# A helical minibinder on the CheW-like domain of CheA

The starting design was a 75-residue minibinder, modelled with two helices lying against the CheW-like domain of the chemotaxis protein CheA from Listeria innocua serovar 6a. All structures and outcomes described here are computed predictions, untested by experiment.

Target sequence: IIQSMLVATSERRYAVPLANVAEAITINPADIQHVHGKDLINYRETIIEVLDLGECFHETPLTDTDELLLLVVKNAKRTFGLIIKDIIGQREIVLKTLGGFFSESQIAFSGATILGDGRVVLILNLETF

Starting design: SAEDARILRQLIAQPEELAYPIIKAEDRLEERAARGLPGSPESRRIRAVLRALQRRIAIVFRRFTYYFLKLRAEQ

Predicted complex (target, then binder):
């Protein structure tokens, strides 16, 4: 059992381990700087990369307007931001490894869980980001 | 490439179809073990199906990760 943040993109829901989450904030799209093919933002006097989670998986782009929801996260290498559509809530989840193969460091998901409505949600492995 | 992105999108849709039967098979095996039936013919059949599904989803996730990392490197 782990604590997670359940988030939504335009097409899917994902679970983010709470241990990886620093905070959730709103940002103005105009504050994103585009440098050498990366999107960057000033966060607490540091520059962090921002990634659109849905775009990472090549989902339909967000049709959002004035503000973006950014989940500030960290892994062993860095702090970065994930642009998401919505935060569903914080949940305790039972992480299922689906055969244990998820222990490999090059796997984009660390497992899966089944929500109360029967839907399967994949748990992100932020070390691959 | 557009083809790689299409493949990635197809691969991410498959885990729900495979993960659910895997989790249910694991639950059934736990229930049967608690009832003292871990070596029964039915438990062996469930375990065989479980292993086949686990092999399939492992292939899906390895392929997904390959395309995920490839597309990010192309940015």
């Amino acid at each position: 059992i782990i604590q997670s943040m359940l988030v939504a993109t335009s097409e899917r829901r994902y679970a983010v381990p709470l241990a990886n989450v620093a905070e959730a904030i709103t940002i103005n799209p105009a504050d994103i700087q585009h440098v050498h093919g990366k999107d960057l933002i000033n966060y607490r006097e540091t520059i962090i990369e921002v990634l659109d989670l849905g775009e990472c998986f090549h989902e339909t782009p967000l049709t959002d307007t004035d503000e973006l929801l950014l989940l500030v996260v960290k892994n062993a290498k860095r702090t970065f931001g994930l642009i998401i559509k919505d935060i569903i809530g914080q949940r305790e989840i039972v992480l299922k490894t689906l055969g244990g193969f998820f222990s490999e460091s090059q796997i984009a998901f660390s497992g899966a869980t089944i929500l109360g409505d029967g839907r399967v949600v994949l748990i992100l492995n932020l070390e691959t980001f | 490439s557009a083809e790689d992105a299409r493949i990635l999108r197809q691969l991410i849709a498959q885990p729900e179809e495979l993960a659910y039967p895997i989790i249910k098979a694991e639950d059934r095996l736990e229930e049967r073990a608690a009832r003292g039936l871990p070596g029964s013919p039915e438990s062996r059949r469930i375990r065989a199906v479980l292993r086949a599904l686990q092999r399939r989803i492992a292939i899906v996730f390895r392929r997904f990760t390959y395309y995920f990392l490839k597309l990010r490197a192309e940015q």

Along the binder's first helix, Ala5, Leu8, Arg9 and Ile12 gathered around target Phe57 and His58, and Arg9 formed a salt bridge with target Glu11. The stretch from binder Pro15 to Ile23 crossed a hydrophobic surface made by target Leu98, Ile114, Val120 and Leu122. The second helix placed its Phe61 among target Phe101, Phe102 and Phe109, and its Phe64 and Phe68 against target Phe57 and Ala108.

## The first helix and the connecting loop

Round 1 introduced A25L/S40G, and the complex was predicted to be more stable. Neither position, one in the first helix and one in the loop, held a steady contact with the target before or after. Elsewhere, binder Glu26 gained a hydrogen bond to the backbone of target Gly99, binder Thr65 gained one to target Gln106, and binder Arg72 no longer lay near the like charge of target Arg78. The benefit may have been indirect, and could not be assigned to either mutation alone. Both were carried forward.

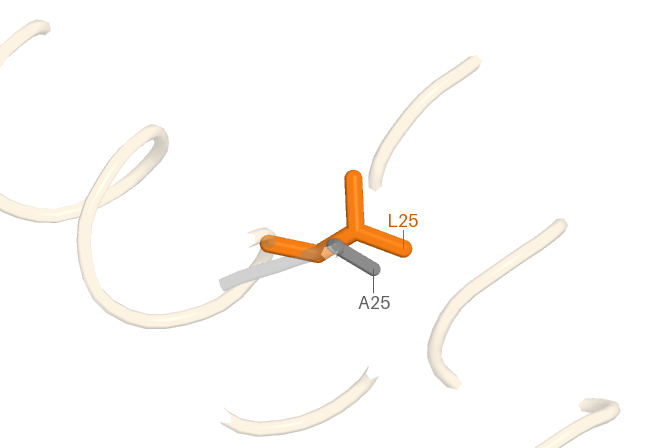
The A25L site, with the old side chain in gray and the new in orange; target residues, blue in the close-ups, are too distant to appear here. These views use one predicted model apiece and draw its polar contacts as dashes; the text follows the consensus of the predictions, so the two can differ.

In round 2, the E26S variant was predicted to lose affinity relative to the best design so far. Glutamate had reached from the first helix to the backbone of target Gly99, whereas the shorter serine made no lasting contact. Binder Ile23 also parted from target Leu98, and binder Phe61 from target Phe101, although other contacts formed. The lost hydrogen bond plausibly mattered in this background, and Glu26 was retained.

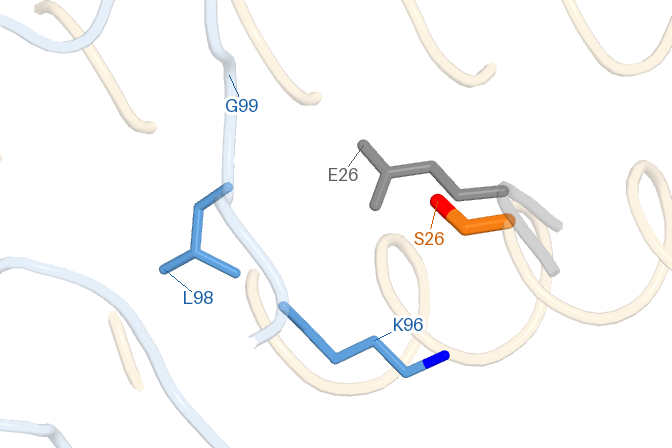
E26S beside target Lys96, Leu98 and Gly99.

Round 3 brought P15M, a large predicted improvement. Proline had rested against target Leu122. Methionine reached target Phe109 instead, while binder Glu16 took up contact with Leu122. A long, flexible hydrophobic side chain suits an aromatic surface, and replacing proline also restores a backbone hydrogen-bond donor within the first helix. Either effect could have contributed. Met15 was carried forward.

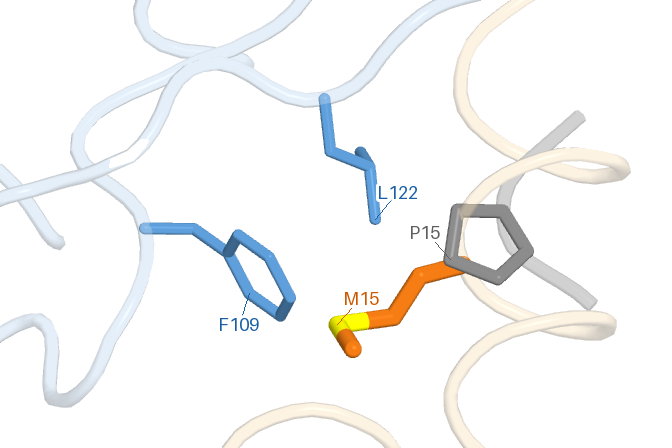
P15M with target Phe109 and Leu122.

## Around target Leu98, Arg12 and Phe102

Bearing I57E in round 4, the binder was expected to bind with about unchanged strength. Isoleucine, on the second helix, had only grazed target Leu98, and glutamate lay more fully against it. However, binder Ile22 and Ile23 lost their contacts with that same leucine. Contacts seemed to have been redistributed without net benefit, and Ile57 stayed.

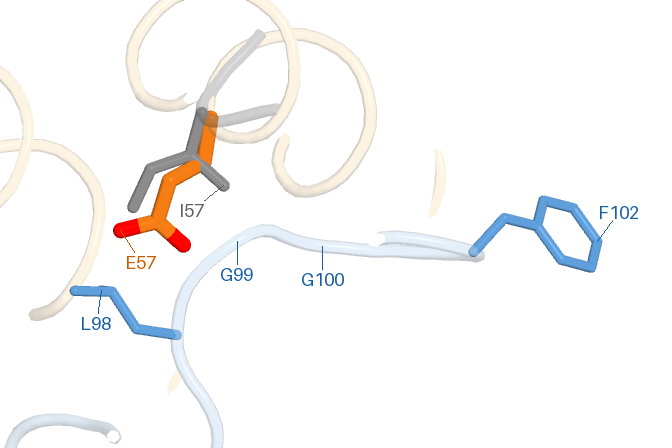
I57E near target Leu98, Gly99, Gly100 and Phe102.

With A13R in round 5, predicted binding held steady. Both alanine and arginine at this first-helix position merely brushed target Arg12, a poor partner for another positive charge. Binder Arg9 lost its salt bridge to target Glu11 while binder Glu26 gained a hydrogen bond to the backbone of target Gly99, changes that may have offset each other. The mutation was not kept.

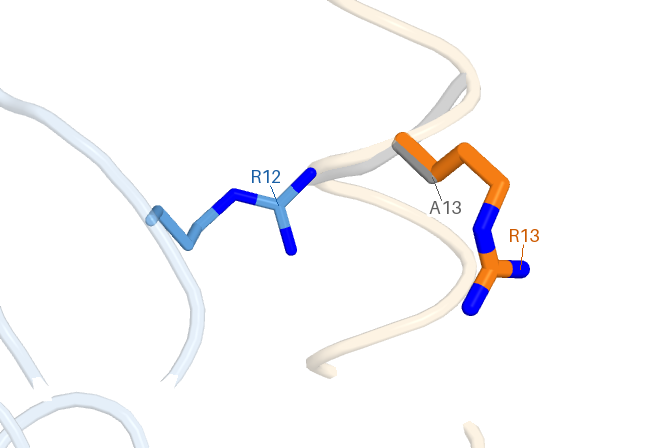
A13R next to target Arg12.

When the binder acquired F61Y in round 6, the modelled complex became more stable. In the best design so far, this second-helix phenylalanine lay against target Phe102. Tyrosine kept that contact, added target Phe101, and formed hydrogen bonds to target Ser105 and the backbone of target Ile107. An aromatic ring tipped with a hydroxyl appeared well matched to a hydrophobic site with a polar rim. Tyr61 was carried forward.

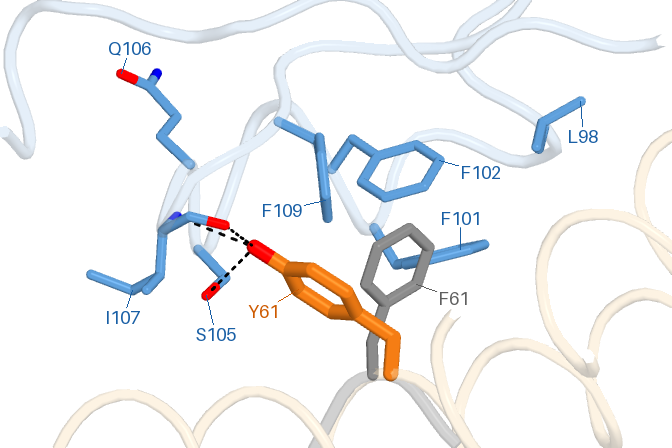
F61Y among target Phe101, Phe102, Ser105, Ile107 and their neighbours.

## The surface from target Lys96 to Leu122

The M15V/I23Y variant of round 7 was predicted to lose affinity. Valine at binder position 15 touched target Leu122 in place of Phe109, much as proline had. Binder Ile23 had nestled among target Lys96, Leu98, Ala112, Thr113 and Ile114, but tyrosine retained only Lys96 and Ile114. Valine may have been too short, or tyrosine too bulky for its site, and the paired mutations left the cause unresolved. Neither was kept.

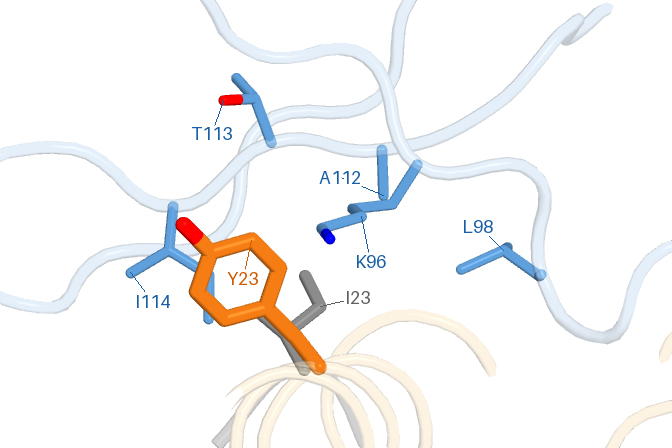
I23Y with target Lys96, Leu98, Ala112, Thr113 and Ile114.

Round 8 tested K24V, which made no clear difference to predicted binding. The long lysine side chain had leaned from the first helix onto target Ile114, which valine scarcely reached. New contacts of binder Leu8 with target His58 and binder Ala19 with target Leu98 may have compensated, or the lysine contact may have been worth little. Lys24 remained.

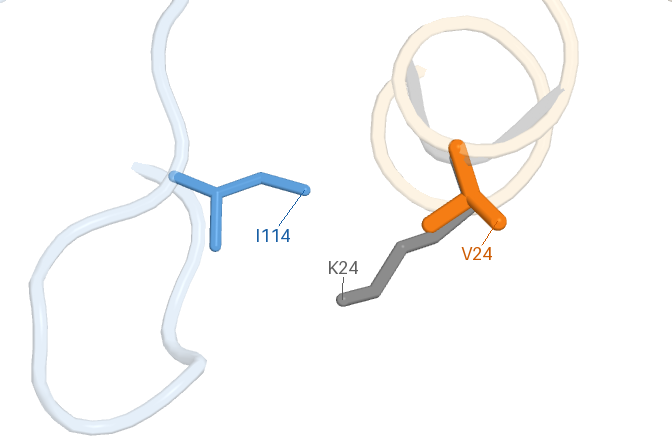
K24V beside target Ile114.

Carrying I22L in round 9, the binder was predicted to hold the target about as strongly as before. Both isomers lay against target Leu98, suggesting that this first-helix position tolerated either branching pattern. Binder Glu26 drew closer to target Leu98 and Gly99, while binder Gln54 and Ala58 lost contacts. The best design so far kept Ile22.

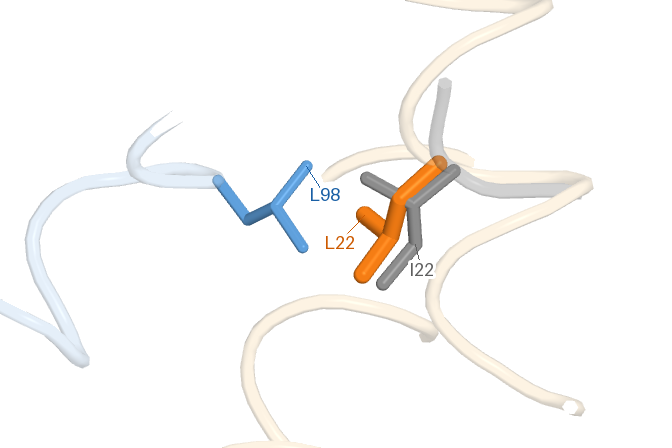
I22L against target Leu98.

Round 10 combined E26S/Y61F, and computed binding stayed level with the best design so far. By then binder Glu26 only skimmed target Lys96, Leu98 and Gly99, so little was lost when serine made no steady contact, which may explain the contrast with round 2. Phenylalanine gave up the tyrosine's hydrogen bonds but still touched target Phe101, Phe102, Ser105 and Ile107. The contacts did not fully explain why undoing round 6 cost nothing here, and the hydroxyl's advantage may depend on the surrounding sequence. Glu26 and Tyr61 were retained.

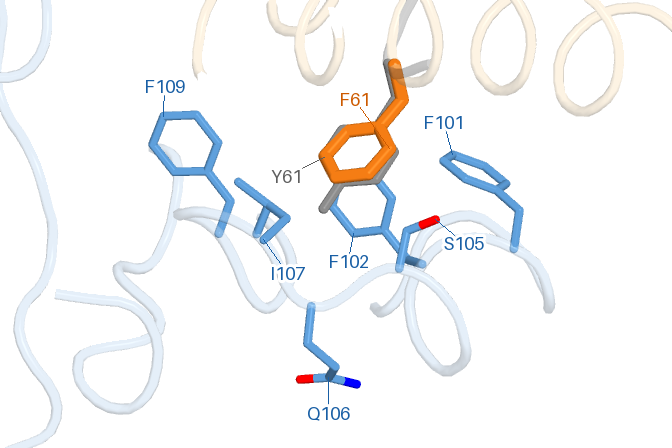
Y61F among target Phe101, Phe102, Ser105, Gln106, Ile107 and Phe109.

## Target His58, Phe109 and the periphery

With A5T in round 11, the complex was predicted to be about as stable as before. Threonine, near the start of the first helix, rested on target His58 as alanine had. Binder Leu8 gained contact with that histidine, while binder Arg9 lost its hydrogen bond to the histidine's backbone. The larger, more polar side chain offered no evident advantage and was not adopted.

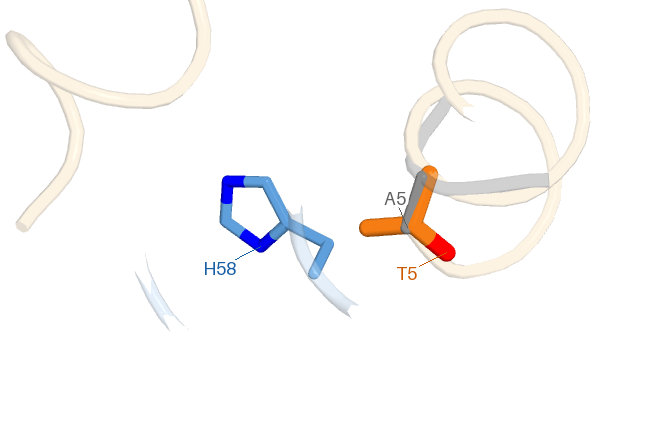
A5T beside target His58.

In round 12, the M15L/E42R variant was expected to keep the affinity of the best design so far. Leucine preserved methionine's contact with target Phe109 and added target Leu122. Binder position 42, in the second helix, had no steady target contact with either charge. Although leucine was not tested alone, the result fitted the idea that position 15 needed a helix-friendly hydrophobic residue able to reach Phe109. Neither mutation was carried forward.

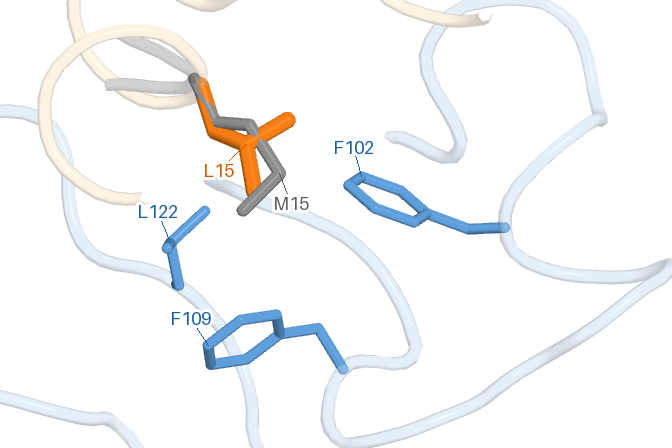
M15L with target Phe102, Phe109 and Leu122.

Round 13 introduced A52S, predicted to be neutral. Neither alanine nor serine at this second-helix position engaged the target, so the added hydroxyl had no steady partner across the interface. Target Phe101 exchanged contacts with binder Ile57 and Tyr61 for contact with binder Gln54, apparently without consequence. Ala52 stayed.

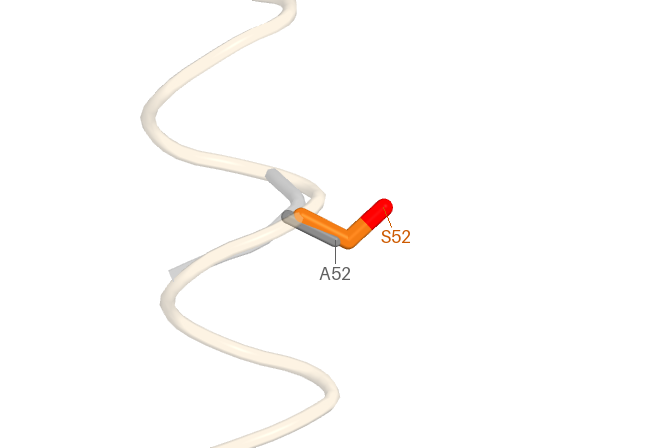
The A52S site, with no target residue near enough to be drawn.

Bearing A5G in round 14, the binder showed essentially unchanged strength of binding in the prediction. Removing the methyl group reduced the contact with target His58 to a light touch, and binder Ala19 gained contact with target Leu98. Together with the threonine result, this suggested that the side chain at position 5 contributed little. Alanine was retained.

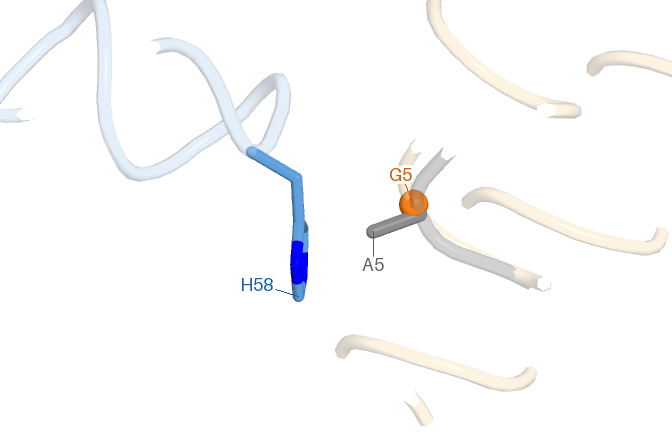
A5G next to target His58.

With R9H in round 15, modelled binding held steady. Arginine had extended from the first helix to form a salt bridge with target Glu11, touched target His58 and Glu59, and hydrogen-bonded to the His58 backbone. Histidine lost the salt bridge but hydrogen-bonded to the backbones of target Phe57 and His58. The charge pair thus seemed dispensable, at least when backbone hydrogen bonds remained. Arg9 was kept.

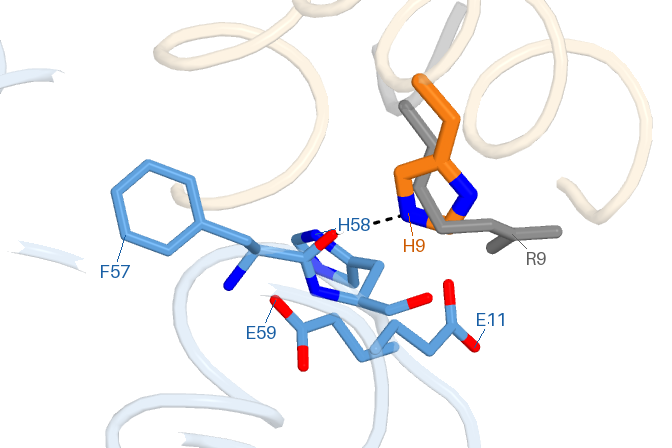
R9H with target Glu11, Phe57, His58 and Glu59.

## The interface as a whole

The best design overall emerged in round 6 and carried P15M/A25L/S40G/F61Y. It was predicted to bind far better than the starting design, and its interface was modelled with confidence.

Final design: SAEDARILRQLIAQMEELAYPIIKLEDRLEERAARGLPGGPESRRIRAVLRALQRRIAIVYRRFTYYFLKLRAEQ

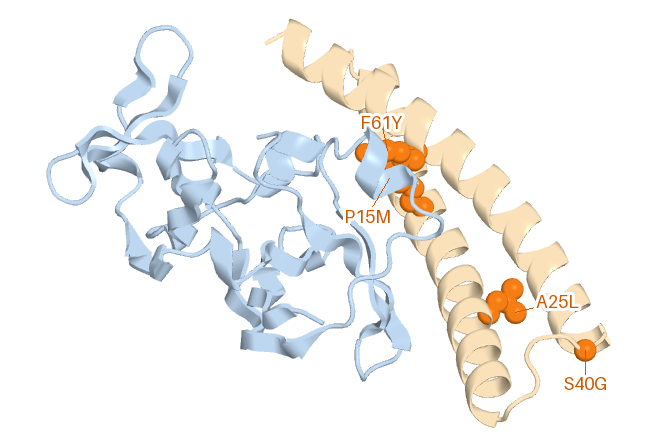
The whole final complex, with the target in pale blue, the binder in pale orange and the side chains that differ from the start as orange spheres.

The predictions favored a binder that covered the target's hydrophobic surface with both helices. The clearest preference was at binder position 15, for methionine, or probably leucine, reaching target Phe109. Position 61 suited an aromatic ring against target Phe101 and Phe102, with tyrosine preferred when compared alone. Binder Ile23 spanned target Leu98 and the strand from Ala112 to Ile114, and either isoleucine or leucine served at position 22. Binder Phe64 and Phe68 covered target Phe57 and Ala108, though neither was varied.

At the edges, the predictions accepted small residues at binder position 5 and arginine or histidine at position 9, and gave no reward for new charges at positions 13 or 57. They favored Leu25 and Gly40 as a pair, despite the lack of steady target contact. They argued against proline at position 15, against valine there combined with tyrosine at position 23, and against shortening Glu26 to serine where it hydrogen-bonded to the backbone of target Gly99.